Recognition of YtxJ by an antibody Fv

A tryptophan on a β-strand marks the site examined here on YtxJ, a bacillithiol system redox-active protein from Balneolaceae. Around it lie acidic and hydrophobic side chains, several helices and a terminal phenylalanine.

Target: MLNALKQFFGSALEDHSPQYKHWNAVDGEEAIKEILMKSNSLPQVIYKHSTRCATSYLALKDLQNLSEEDLEKADFYLVDVIQQRGLSRTIADELGVRHESPQLIVVEEGSVIWHGSHYQVKAQALSDLLQF

Starting Fv, heavy and light chains: VH: EVQLVQSGAEVKKPGSSVKVSCKASGGTFRRHPISWVRQAPGQGLEWMGGILPLVDTTNYAQKFQGRVTITADESTSTAYMELSSLRSEDTAVYYCARAEQRAGERFHSWGQGTLVTVSS VL: NFMLTQPHSVSESPGKTVTISCTRSSGDIGIYQVYWYQQRPGSAPTTVIYRADERLSGVPDRFSGSIDSSSNSASLTISGLKTEDEADYYCQSGDITPFTAVFGGGTKLTVL

Structure prediction before any mutation:
């Protein structure tokens, strides 16, 4: 799973961005509870990506504009909605956020404080939100 | 320390509306949620709703959905709560409270309270 | 869509210790932390404990919080009771929906 993320980011981020070091897989449905618990210490950012959607790749490229400072202010997760359909649906059910892709979901202190889909998936939106 | 100053007490007739203001000083207004909590005489604290100005997101308690409107004005660092179709049961002290975290669950600073009396 | 249950009242003598419980009906109390507020008669509430175990600045060391995951409950413990501690105490928690703040019914602490 982690190696797939590195390969995935490598193919999408030709500029050899250090971004992949900060992105984690969501390892099964039980990891959702761990993410919620971790959100009490550090914001948790979930990015849902579709490998069959050009808009998702444009969103992913935009997300590489996150600074190293921004990337250190949260834990970041990538979910491949094509390969992980069951997980993607469980995330939507557990977090109460209608499934979309590309989609960002931000969790703090057990709550979804923001979510954005499609053109709303922007590094600047996260950077503004993480400026706390 | 953030200080929250609310508008003064009001006396209202049943069926009317009330709008209470809450001016925040100190800290970054748009990045912190403001919630409204009321307390009827002899009763406990009851959350009504809240707003995060940064993303213009509001959430209301189901009991008040349709009757409450919470807004924020970043230029004046002021939040507002408007409650419509007032009843005698809405007689209460209304507090604004500000969370230090973006999730809005921990209230660190409280306003002084605004008594709203609904009587015919 | 959950409830927080507190005892209606507790009383103890000065110098003694009291514990106020707060039980969450659903959802993991470890995920949706508990916050405690003190309200003296005629005053606005003030925050005492944020999260189960962290006191705000200016709160005396004799106030402490804890969580018991097995019973899905939190407790506020006040040792060395003083007459100034006589107040109403509320627990509060949230859920996945932001800004949601469910309060317990409140506990009246009497110091006799």
């Amino acid at each position: 799973m982690l190696n797939a993320l590195k390969q995935f980011f490598g193919s999408a981020l030709e500029d050899h961005s250090p971004q992949y070091k900060h992105w984690n897989a969501v390892d099964g449905e039980e990891a959702i509870k761990e993410i919620l618990m971790k959100s009490n210490s550090l914001p948790q950012v979930i990015y849902k990506h579709s490998t069959r959607c050009a808009t998702s790749y444009l969103a992913l490229k935009d997300l590489q504009n996150l600074s190293e400072e921004d990337l250190e202010k949260a834990d970041f997760y990538l979910v491949d909605v094509i390969q992980q359909r069951g997980l993607s649906r469980t995330i939507a059910d557990e977090l109460g956020v209608r499934h979309e892709s590309p989609q960002l979901i931000v969790v703090e202190e057990g709550s979804v404080i923001w979510h954005g889909s499609h053109y709303q998936v922007k590094a600047q939106a996260l950077s503004d939100l993480l400026q706390f | 320390e953030v200080q929250l100053v609310q508008s003064g007490a009001e006396v209202k007739k049943p069926g009317s509306s009330v709008k209470v203001s809450c001016k925040a000083s100190g800290g970054t207004f748009r990045r912190h949620p403001i919630s409204w909590v009321r307390q009827a005489p002899g009763q406990g604290l009851e959350w009504m709703g809240g707003i995060l100005p940064l993303v213009d997101t509001t959430n209301y308690a189901q009991k008040f959905q349709g009757r409450v409107t919470i807004t924020a004005d970043e230029s004046t660092s002021t939040a507002y709560m408007e409650l419509s179709s007032l009843r005698s049961e809405d007689t209460a002290v209304y507090y604004c409270a500000r969370a230090e975290q973006r999730a809005g669950e921990r209230f660190h600073s409280w306003g002084q309270g605004t008594l709203v009396t609904v009587s015919s | 869509n959950f409830m927080l249950t507190q005892p209606h009242s507790v009383s103890e003598s000065p110098g003694k210790t009291v514990t106020i419980s707060c039980t969450r009906s659903s959802g993991d109390i470890g995920i949706y932390q508990v916050y405690w507020y003190q309200q003296r008669p005629g005053s606005a509430p003030t925050t005492v404990i944020y999260r189960a175990d962290e006191r705000l600045s200016g709160v005396p060391d004799r106030f402490s919080g804890s969580i018991d995951s097995s019973s899905n409950s939190a407790s506020l413990t006040i040792s060395g009771l003083k007459t100034e501690d006589e107040a109403d105490y509320y627990c509060q928690s949230g859920d996945i929906t932001p800004f949601t703040a469910v309060f317990g019914g409140g506990t009246k602490l009497t110091v006799l």

Numbering runs sequentially along each chain. Binder residues are marked heavy or light, and unmarked residues belong to the target. All structures and binding effects were computed rather than measured, and may be mistaken.

At the start, heavy V55 lay against that tryptophan, W114, while CDR-H3 faced E108 and E109. Light I31 rested on the helix bearing K33, L36 and M37, and CDR-L3 met the strand at S111 and V112.

Mutant 1. Next to the starting design, the heavy Q101R variant was predicted to bind far better. The CDR-H3 glutamine had leaned on E109, whereas arginine formed a salt bridge with E108 and lay against F132. Heavy R106 also paired with E109, though heavy E105 lost its hydrogen bond to S111. A long, positive side chain probably suited this acidic patch with an aromatic neighbor. The mutation was carried forward.

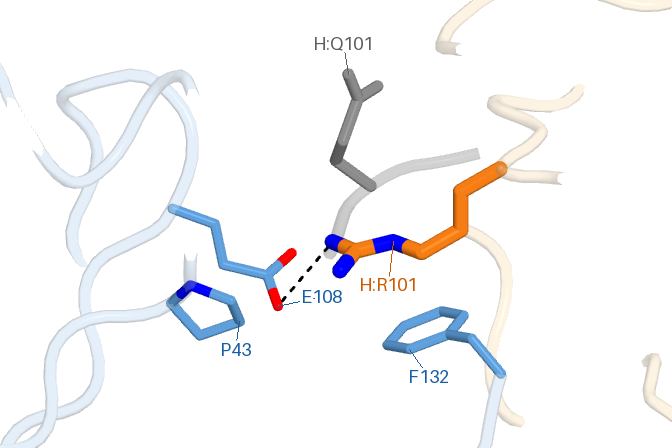
Heavy Q101R near P43, E108 and F132, with the old binder laid onto the new pose, the old side chain gray, the new one orange and target residues blue. Each close-up shows one of several predicted models, with close polar atoms joined by dashes; only those that persist from model to model count as bonds in the text.

Mutant 2. With light T97E, predicted binding suffered relative to the best design so far. Threonine and glutamate alike only grazed S111 from CDR-L3, so local contacts did not explain the decline. Farther away, heavy R102 paired with E108, but heavy R101 left F132 and heavy R106 left E109. Threonine was retained.

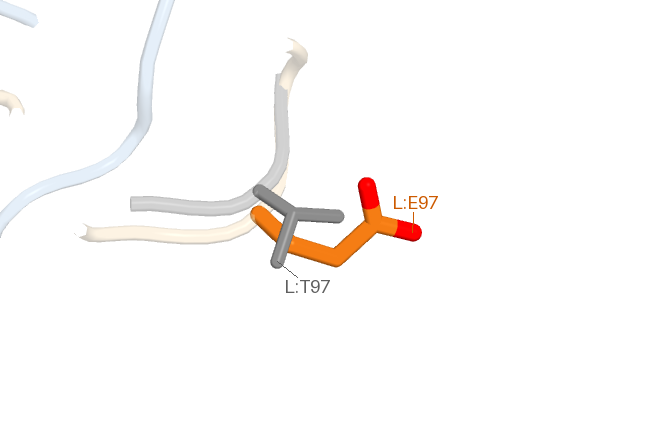
Light T97E, with no target residue near enough to draw.

Mutant 3. Following heavy L52I, the Fv was expected to bind more weakly. The CDR-H2 leucine had brushed I113 and L129, while isoleucine brushed only I113. Among other shifts, heavy R106 lost its salt bridge with E109. Branching nearer the backbone may have altered how the loop sat, although such faint contacts were thin evidence. Leucine stayed.

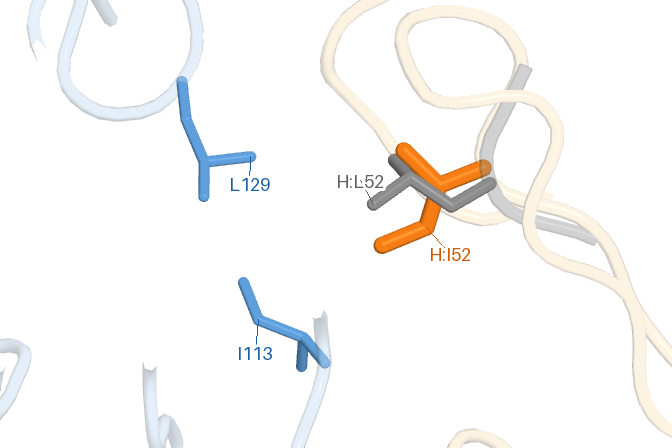
Heavy L52I beside I113 and L129.

Mutant 4. Compared with the best design so far, the heavy L52W variant was predicted to bind about equally well. The broad indole made firmer contact with I113 than leucine had, but heavy L54 drew away from D128. Gains and losses apparently balanced, and the mutation was not kept.

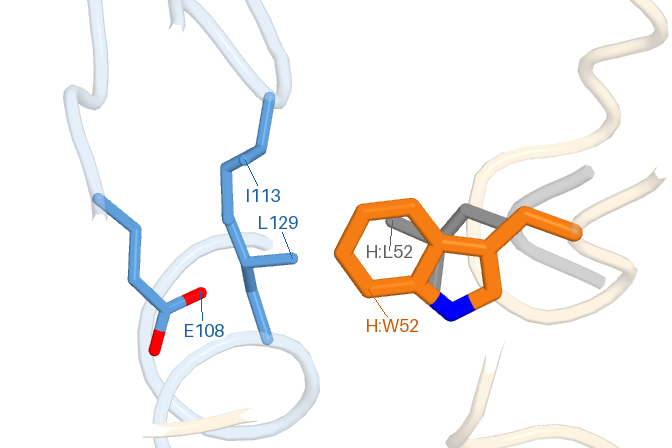
Heavy L52W with E108, I113 and L129.

Mutant 5. In the case of light G30E, modelled binding improved. Glycine in CDR-L1 had scarcely reached M37 and N40. Glutamate lay against M37 and formed a salt bridge with K33, plausibly matching the helix in both shape and charge. Elsewhere, heavy R101 gained a hydrogen bond to the L129 backbone and heavy R102 met F132. This became the best design so far.

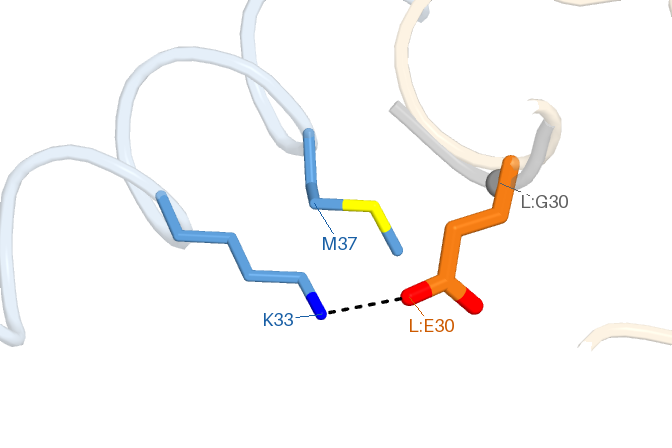
Light G30E beside K33 and M37.

Mutant 6. After light I96F, the Fv was predicted to bind far more weakly. Isoleucine in CDR-L3 had nestled against L95 and V112. Phenylalanine preserved the main-chain hydrogen bond with V112, but its packing shifted to L95 and G96, and light E30 lost its salt bridge. The ring was probably a poor fit for the space that isoleucine filled, and it was set aside.

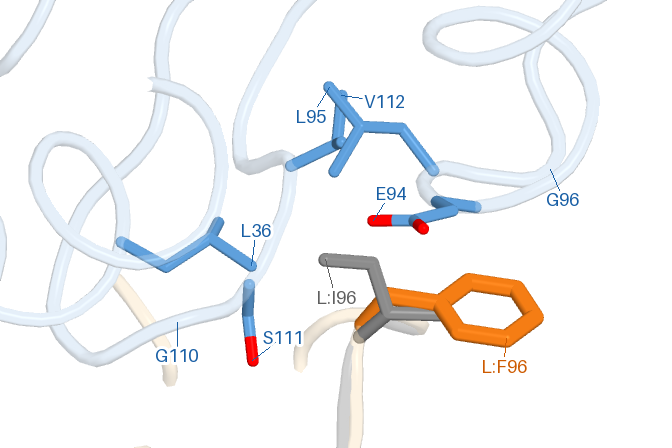
Light I96F among L36, L95, G96 and V112.

Mutant 7. Against the best design so far, the heavy R102V variant was computed to bind worse. Arginine had extended from CDR-H3 to P43 and F132 and hydrogen-bonded to the L130 backbone. Valine instead touched I113 and bonded to E108 through its own backbone, while heavy R101 lost hold of L129 and F132. The short side chain seemed to loosen the grip on the target's C-terminal end, and arginine remained.

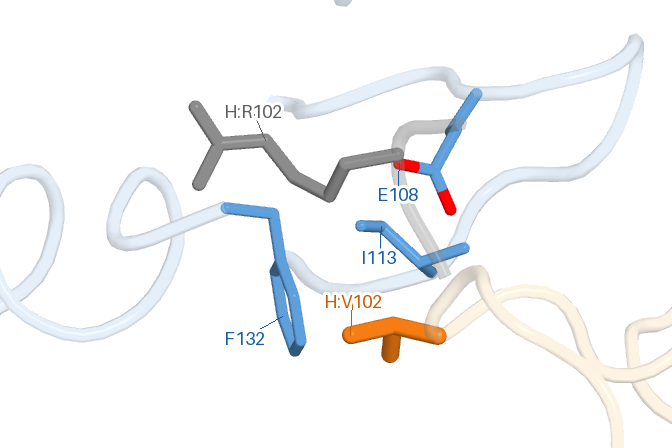
Heavy R102V near E108, I113 and F132, with the old binder laid onto the new pose.

Mutant 8. As for heavy E105R, predicted binding was essentially unaffected. The CDR-H3 glutamate had only skimmed E109. Reversing the charge might have attracted that carboxylate, but the new hydrogen bond came from the arginine's backbone. Light E30 also lost its salt bridge with K33, perhaps offsetting any gain. The mutation was not adopted.

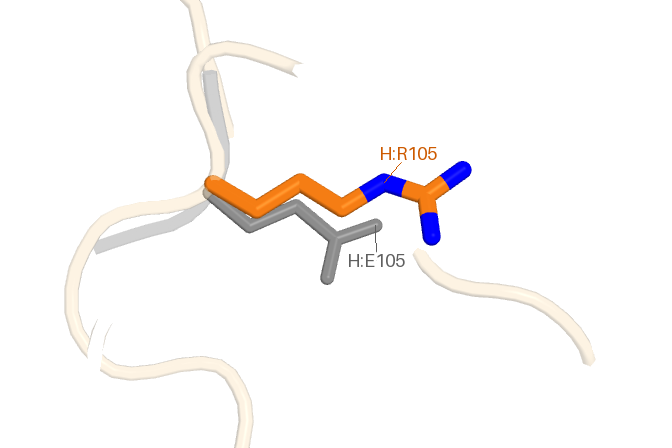
Heavy E105R, with no target residue within drawing range.

Mutant 9. Following heavy R31I, the Fv was expected to bind about as strongly as before. The CDR-H1 arginine had hydrogen-bonded to the backbones of D128 and Q131 and to the Q131 side chain, whereas isoleucine hardly reached Q131. Those bonds may have been worth little, as often happens where water competes for the same partners. Arginine was left in place.

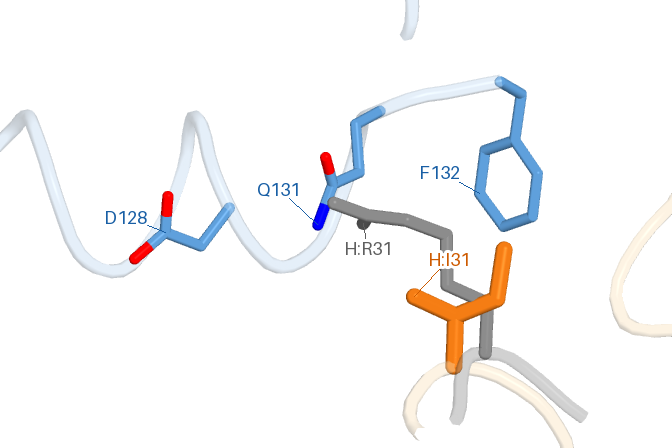
Heavy R31I near D128, Q131 and F132.

Mutant 10. Next to the best design so far, the heavy H32I variant was predicted to bind worse. The CDR-H1 histidine had made no lasting target contact, and isoleucine merely grazed F132. Heavy R101, however, lost its contact with that ring, even as heavy R102 paired with E108. Histidine, which was kept, may have helped position the adjacent CDR-H3.

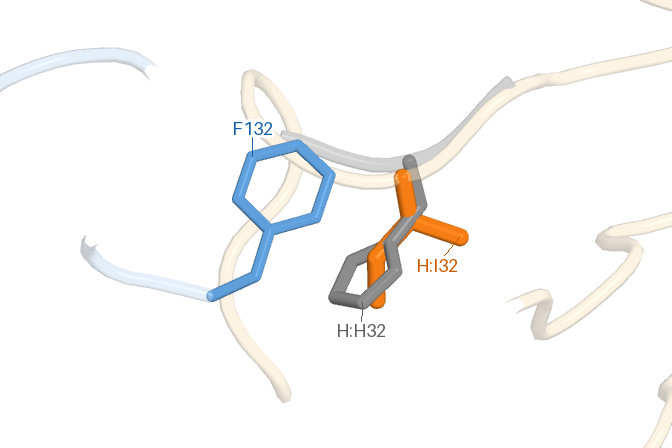
Heavy H32I beside F132.

Mutant 11. With light I96H, computed binding suffered. Histidine retained the L95 contact and the main-chain bond with V112, but no longer packed against V112. Phenylalanine had lost the same contact, suggesting that this hydrophobic spot preferred a branched aliphatic side chain to a flat ring. Isoleucine stayed.

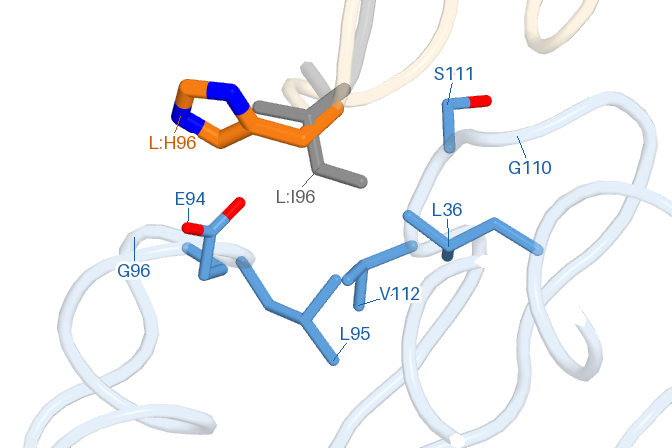
Light I96H among L36, L95, S111 and V112.

Mutant 12. After heavy R101F, the Fv was predicted to bind far more weakly. Arginine had engaged E108, F132 and the L129 backbone. The mutant could not be placed reliably on the target, so its contacts were unknown. Phenylalanine's side chain offered neither a charge nor a hydrogen-bond donor, a likely reason for the decline, and the mutation was dropped.

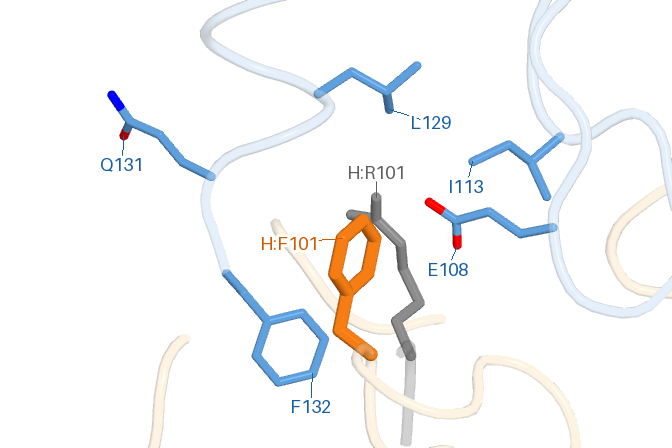
Heavy R101F near E108, L129 and F132, with the variant laid onto the earlier design's pose.

Mutant 13. Beside the best design so far, the heavy R102Q variant was expected to bind about equally well. Glutamine gave up P43 and the bond to L130 but still lay against F132. Taken with valine, this suggested that reaching F132 mattered more here than positive charge. The design kept its arginine.

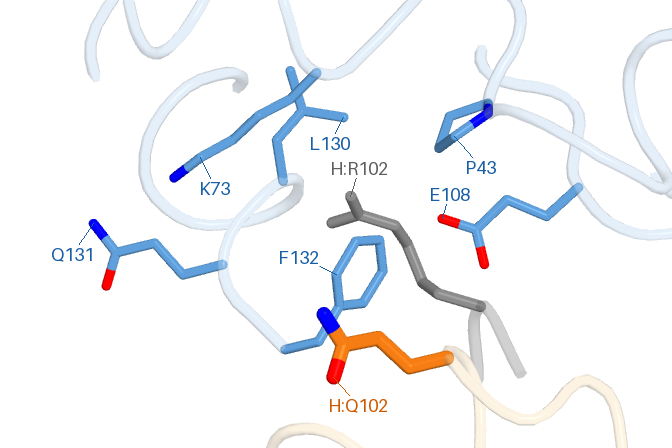
Heavy R102Q with P43, E108, L130 and F132.

Mutant 14. On reverting to the starting residue with heavy R101Q, predicted binding suffered. Glutamine returned to E109, abandoning E108, L129 and F132, and light E30 lost its salt bridge. Heavy R102 took over the pairing with E108, apparently without making up the difference. Arginine's combination of charge, reach and hydrogen bonding seemed to count, and it was retained.

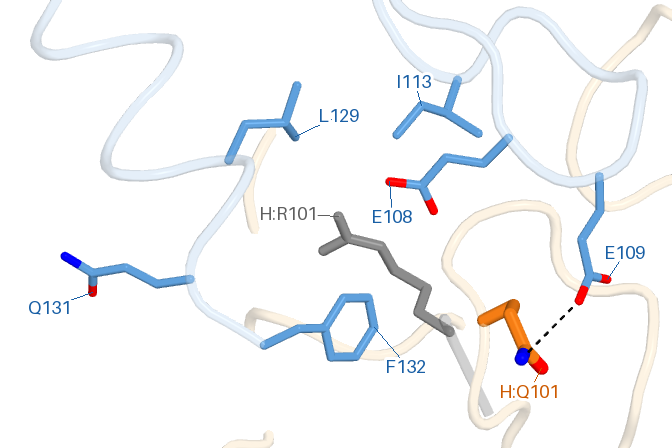
Heavy R101Q near E108, E109, L129 and F132.

The best design overall was mutant 5, heavy Q101R/light G30E. It was predicted to bind far better than the start, with a confidently modelled interface.

Final Fv: VH: EVQLVQSGAEVKKPGSSVKVSCKASGGTFRRHPISWVRQAPGQGLEWMGGILPLVDTTNYAQKFQGRVTITADESTSTAYMELSSLRSEDTAVYYCARAERRAGERFHSWGQGTLVTVSS VL: NFMLTQPHSVSESPGKTVTISCTRSSGDIEIYQVYWYQQRPGSAPTTVIYRADERLSGVPDRFSGSIDSSSNSASLTISGLKTEDEADYYCQSGDITPFTAVFGGGTKLTVL

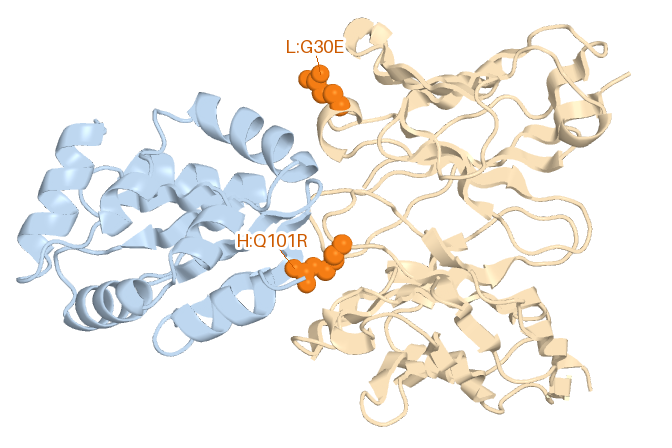
The whole final complex, with the target pale blue, the binder pale orange and the heavy Q101R/light G30E side chains as orange spheres.

Against this target, the predictions chiefly favored arginine at heavy 101, spanning E108, the L129 backbone and F132, and isoleucine at light 96, fitted against L95 and V112. They also favored glutamate at light 30, beside K33 and M37, and a side chain at heavy 102 long enough to reach F132. Heavy 31 and heavy 105 tolerated the changes tried, and heavy 52 accepted tryptophan as well as leucine. The predictions argued against the neutral residues tried at heavy 101, rings at light 96, valine at heavy 102 and, even where direct contact was faint, glutamate at light 97 or isoleucine at heavy 32 or heavy 52.